# Tuning a minibinder against glutathione-specific gamma-glutamylcyclotransferase

Target, glutathione-specific gamma-glutamylcyclotransferase from Pseudomonadota (possibly one domain of it): MDFKQKDIWVFAYGSLLWNPGFSYVDSNAALLRGYHRSLCIYSHRYRGTPNLPGLVVGLDNGGSCRGVAYKVPAASASQVLRSIDRREILYNVYTRKNLRVKLYEKGTIGRSVMAFTYVANRKDPQYASKINIEEKIKLIKQGKGSMGSSIDYVKKTVQFLDHIGLPDTNLEVFLSLLLSNERK

Starting minibinder, 89 residues: MLKISDDPEEELRSLAEFLRESAGKDKAAMREEILAFFREVARERGEEGFLEVLKIFLDAQEEVFREYGGDTDFAGSLAASAYRQVFGE

The target site combines helical residues, including Ile133, Glu134, Asn170, Val173 and Leu177, with strand residues, including His36, Asp60, Ser64 and Arg66. The binder faces it with helices 3 and 4. All structures and outcomes here are computed, so even a plausible effect on binding remains an unmeasured prediction.

Every mutation is in the binder. Each variant is built from and compared with the reference, the best design so far, which at first is the starting sequence.

## Glutamate 48 to aspartate, threonine 72 to histidine

Q: What follows from a shorter acid in helix 3 and a ring in helix 4?

A: The variant scores above the starting design and becomes the reference. Glu48 has no steady contact, whereas Asp48 forms a salt bridge with target Lys184. Position 72 trades threonine's hydrogen bond to the backbone of target Ser64 for histidine's packing against target Asn170. Either new contact could explain the gain.

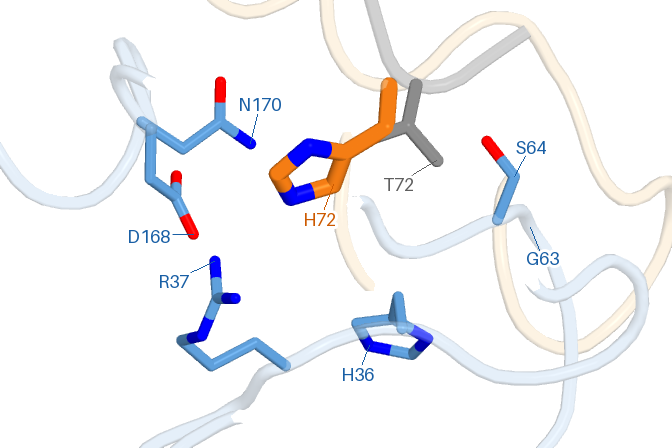
Threonine 72 to histidine near target His36, Ser64 and Asn170, with the old side chain gray, the new one orange and target residues blue. Only one of the repeated predictions is pictured each time, with dashes for its possible hydrogen bonds; the text follows the consensus of the predictions, so the two can differ.

## Leucine 58 to asparagine, glycine 76 to threonine

Q: How does the design respond to polar side chains at these sites in helices 3 and 4?

A: It scores far below the reference, and its placement on the target becomes uncertain. In the reference, Leu58 rests against target Ile133 and Val173, hydrophobic partners that would suit an amide poorly. Gly76 grazes target Thr169 and Asn170, where a branched side chain may not fit. Both explanations are inferences.

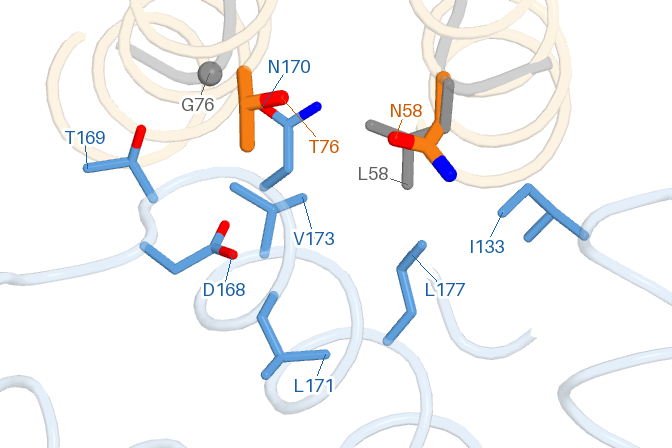
Leucine 58 to asparagine and glycine 76 to threonine, laid onto the earlier pose near target Ile133, Thr169, Asn170 and Val173.

## Aspartate 59 to glutamate, aspartate 73 to isoleucine

Q: What if one aspartate lengthens in helix 3 and another turns hydrophobic in helix 4?

A: The result falls far below the reference, with no reliable binding arrangement. Asp59 lies against target Asn132 and Ile133 and hydrogen-bonds to the latter's backbone, a geometry that a longer acid might miss. Asp73 forms a salt bridge with target Arg66, which isoleucine cannot do. Either loss could be responsible.

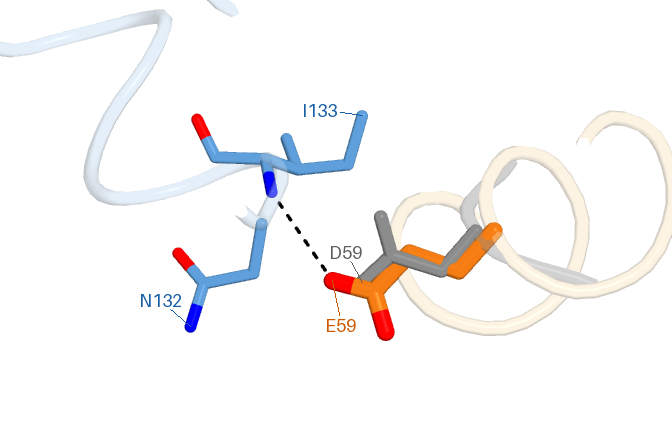
Aspartate 59 to glutamate beside target Asn132 and Ile133.

## Histidine 72 to asparagine, aspartate 73 to glutamate, tyrosine 83 to leucine

Q: How do these three mutations along helix 4 fare?

A: Together they score above the reference and are carried forward. Where His72 leans on target Asn170, Asn72 hydrogen-bonds to that residue through its own backbone and also bonds to the backbone of target Ser64. Glu73 keeps the salt bridge with target Arg66. Tyr83's packing against target Ser176 gives way to Leu83's light contact with Val173 and Ser176. The hydrogen bonds are a plausible source of the gain, but no mutation is isolated.

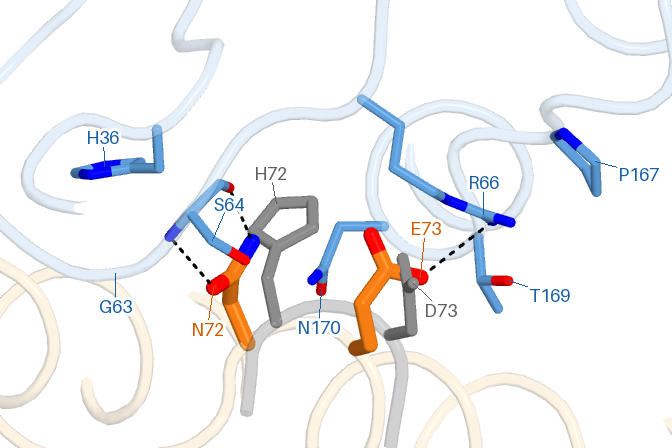
Histidine 72 to asparagine and aspartate 73 to glutamate near target Ser64, Arg66 and Asn170.

## Leucine 12 to phenylalanine, leucine 83 to tyrosine

Q: What happens with aromatic rings at these positions in helices 1 and 4?

A: This variant scores far below the reference. Position 12 has no steady target contact with either side chain. Tyr83 again lies against target Ser176, and binder Asn72 gains a hydrogen bond to target Ser64, so the contacts do not explain the drop. Phe12 might disturb the binder's fold, or leucine may be preferable at 83.

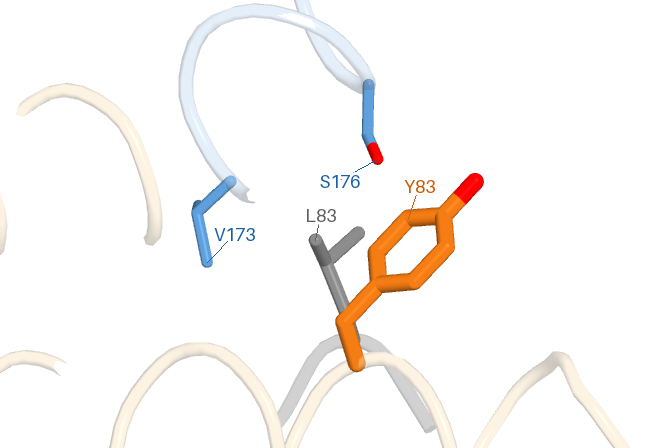
Leucine 83 to tyrosine beside target Val173 and Ser176.

## Glutamine 61 to tyrosine, glutamate 62 to lysine

Q: What comes of a ring and a charge reversal side by side in helix 3?

A: The pair lands far below the reference, and the predicted pose is unreliable. In the reference, Gln61 hydrogen-bonds to target Asn170, and Glu62 to target His36 and Ser38. Lysine might seem attractive because Glu62 sits near the like-charged target Asp60, but it cannot accept hydrogen bonds as glutamate does. Tyrosine may also be too bulky to replace the amide.

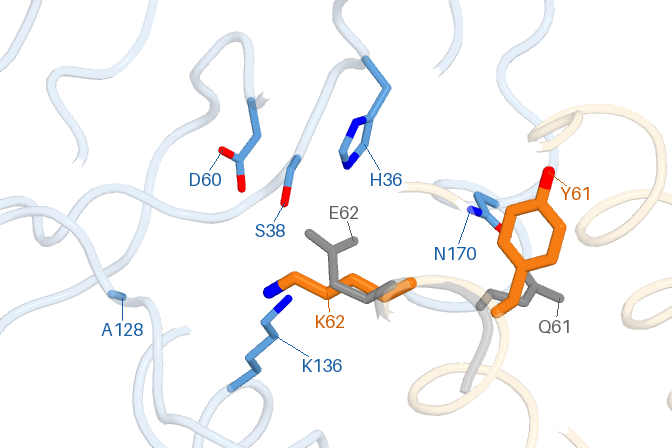
Glutamine 61 to tyrosine and glutamate 62 to lysine near target His36, Ser38, Asp60 and Asn170.

## Glutamate 11 to glutamine, phenylalanine 65 to valine

Q: What is the effect of removing a charge from helix 1 and a ring from helix 3?

A: The variant scores above the reference and takes its place. Phe65 contacts target His36, while Val65 nestles against both His36 and target Gly62, suggesting that a compact side chain fits these strands better. Binder Lys55 loses contact with target Ile137. Position 11 makes no steady contact before or after, though an indirect contribution is possible.

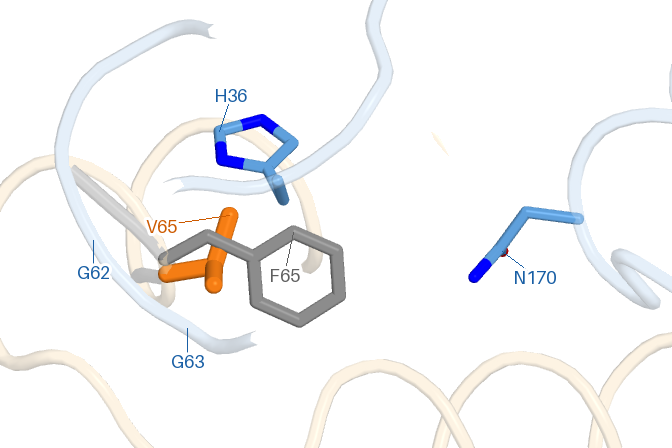
Phenylalanine 65 to valine near target His36 and Gly62.

## Leucine 12 to lysine, glutamine 85 to glutamate, glutamate 89 to leucine

Q: Does rearranging charges in helix 1, helix 4 and the tail matter?

A: The design scores about level with the reference, which stays. Positions 12 and 85 lack steady target contacts before and after. Leu89 brushes target Ser176, which Glu89 does not, and binder Leu83 settles against target Val173, without evident benefit.

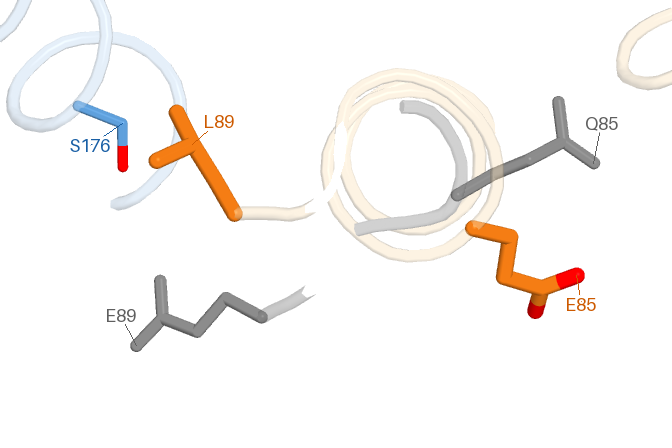
Glutamine 85 to glutamate and glutamate 89 to leucine, with target Ser176.

## Arginine 20 to leucine, isoleucine 34 to phenylalanine

Q: How do these hydrophobic replacements in helices 1 and 2 compare?

A: They score much the same as the reference and are not kept. Neither position engages the target in either form. Binder Lys55 and Leu83 pick up contacts with target Ile137 and Val173 respectively, apparently too minor to matter.

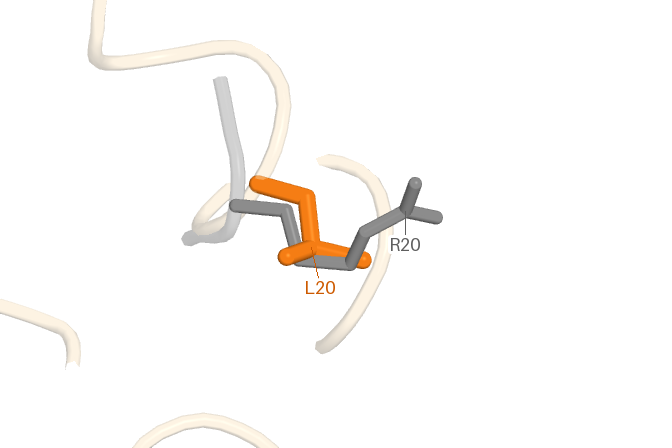
Arginine 20 to leucine, with no target residue close enough to draw.

## Leucine 54 to tyrosine, alanine 79 to isoleucine

Q: What do larger side chains do here in helices 3 and 4?

A: They score below the reference. Leu54 lightly touches target Val173 and Leu177, but Tyr54 holds no steady contact. Ile79 meets target Val173 as Ala79 does, while binder Leu58 loses that partner. Binder Asn72 gains contact with target His36, and binder Gly76 a backbone hydrogen bond to target Asn170. The added bulk may shift the helices and loosen the hydrophobic fit.

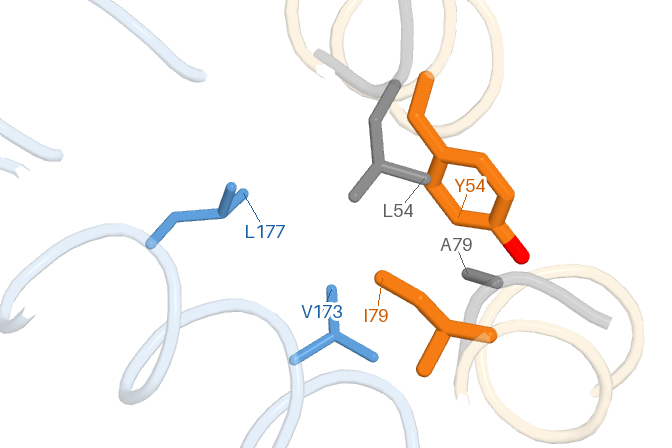
Leucine 54 to tyrosine and alanine 79 to isoleucine near target Val173 and Leu177.

## Leucine 58 to histidine, aspartate 59 to tyrosine

Q: How do neighboring rings in the middle of helix 3 perform?

A: The variant comes in below the reference. His58 keeps Leu58's contact with target Ile133 but exchanges Val173 for Phe174. Tyr59 still touches target Asn132 but loses Asp59's packing and hydrogen bond with Ile133. Binder Glu62 leaves target His36 and Asp60 for a salt bridge with target Lys136. Binder Leu54 and Leu83 gain hydrophobic contacts, which apparently do not offset the losses.

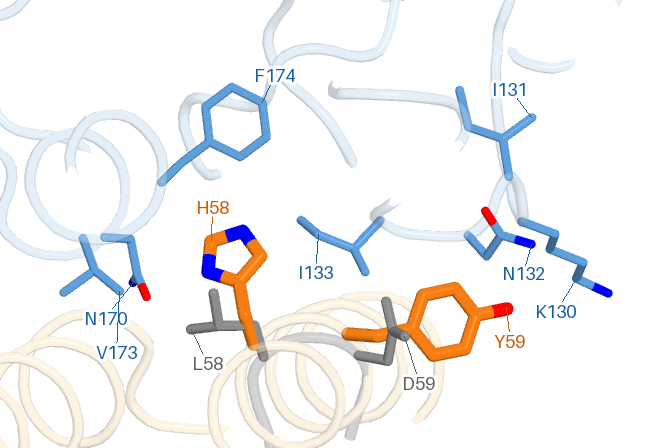
Leucine 58 to histidine and aspartate 59 to tyrosine near target Asn132, Ile133, Val173 and Phe174.

## Alanine 42 to lysine, glycine 49 to alanine

Q: What about a new charge in helix 2 and a methyl group in helix 3?

A: The variant scores roughly even with the reference, which remains. Alanine generally favors helices more than glycine does, but neither site steadily contacts the target before or after. Extra packing by binder Leu54, Lys55 and Leu83 brings no clear advantage.

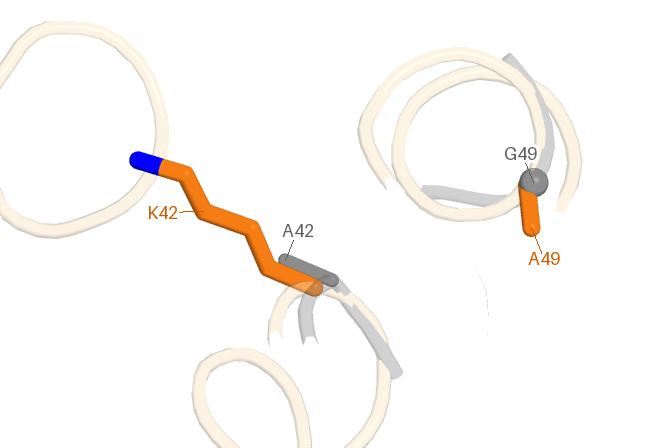
Alanine 42 to lysine and glycine 49 to alanine, with no target residue close enough to draw.

## Glycine 69 to serine, asparagine 72 to alanine

Q: What results from altering the loop before helix 4 and trimming a side chain in that helix?

A: The design scores below the reference. Ala72 only grazes target Asn170, and Asn72's hydrogen bonds to it and to target Ser64 disappear. Ser69 loses Gly69's faint contact with target Gly63, and binder Lys55 shifts its packing from target Glu134 to Ile137. The missing hydrogen bonds are a likely cause, although serine may also strain the loop.

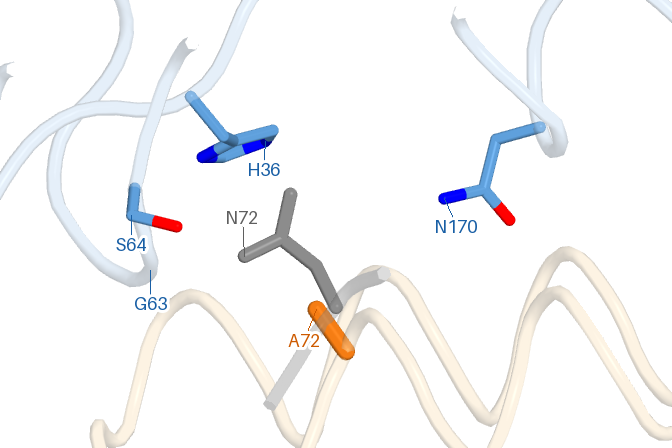
Asparagine 72 to alanine near target Ser64 and Asn170.

## Serine 81 to alanine, glutamate 89 to leucine

Q: Does making helix 4 and the tail less polar have an effect?

A: It scores on a par with the reference and is set aside. Neither position has a steady target contact in either form, so Leu89's earlier brush with target Ser176 does not recur.

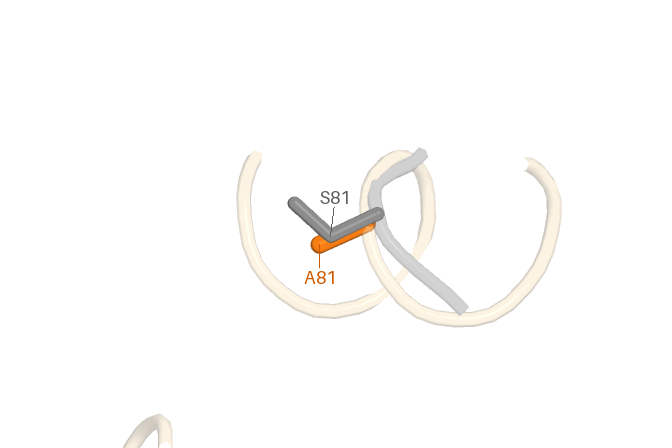
Serine 81 to alanine, with no target residue close enough to draw.

## Arginine 20 to leucine, glycine 24 to arginine, alanine 75 to phenylalanine

Q: How does this combination across helix 1, the following loop and helix 4 fare?

A: It scores about the same as the reference, which is retained. None of these positions makes a steady target contact, before or after. Even the large Phe75, close in sequence to interface residues, finds no partner.

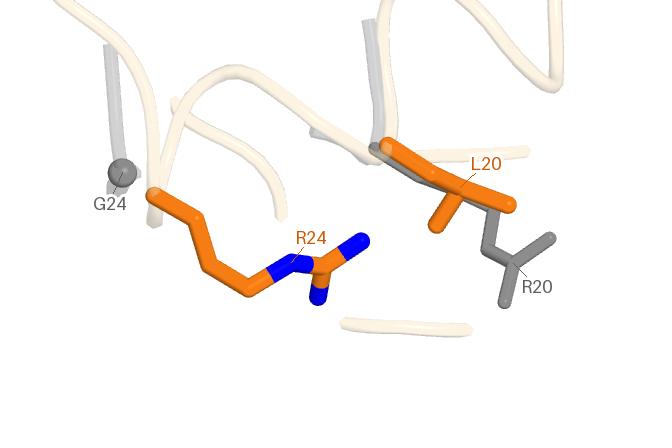
Arginine 20 to leucine and glycine 24 to arginine, with no target residue close enough to draw.

## The resulting design

The best design overall: MLKISDDPEEQLRSLAEFLRESAGKDKAAMREEILAFFREVARERGEDGFLEVLKIFLDAQEEVVREYGGDNEFAGSLAASALRQVFGE

It carries Gln11, Asp48, Val65, Asn72, Glu73 and Leu83, scores far above the start, and has a confidently predicted interface. Asp48's salt bridge with target Lys184 is no longer among its steady contacts.

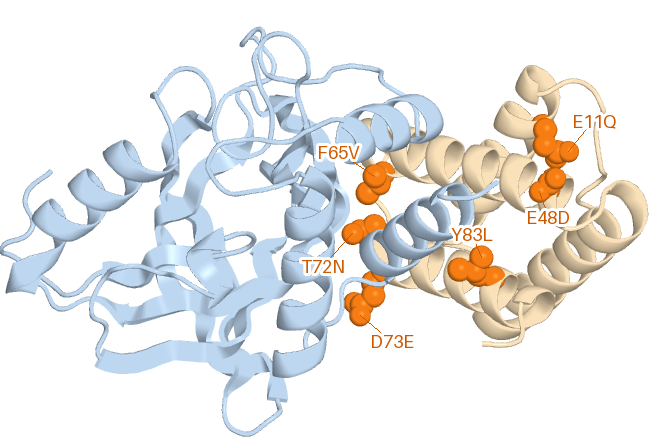
The final complex, with the target pale blue, the binder pale orange and side chains that differ from the start as orange spheres.

## What this target wants from a binder

Because the mutations come in groups, preferences at single positions are inferred. Against the target's helices, the predictions favor hydrophobic Leu58 on Ile133 and Val173, with small Ala79 also on Val173. Binder Lys55 lies along target Ile133 and Leu177 and pairs with Glu134. The short acid Asp59 bonds to the backbone of target Ile133, and the amide of Gln61 to target Asn170.

Against the strands, they favor Glu62 hydrogen-bonding to target His36, compact Val65 beside target His36 and Gly62, and Asn72 linking target Ser64 and Asn170. Complementary charges complete the interface: binder Arg66 pairs with target Asp60, and binder Glu73 with target Arg66.

The predictions disfavor variants with polar residues at binder position 58, longer side chains at 59, tyrosine at 61 alongside lysine at 62, or no acid at 73. Added bulk at 54, 76 and 79, alanine at 72 with serine at 69, and Phe12 combined with Tyr83 also warrant caution. Most other changes away from the interface make little predicted difference.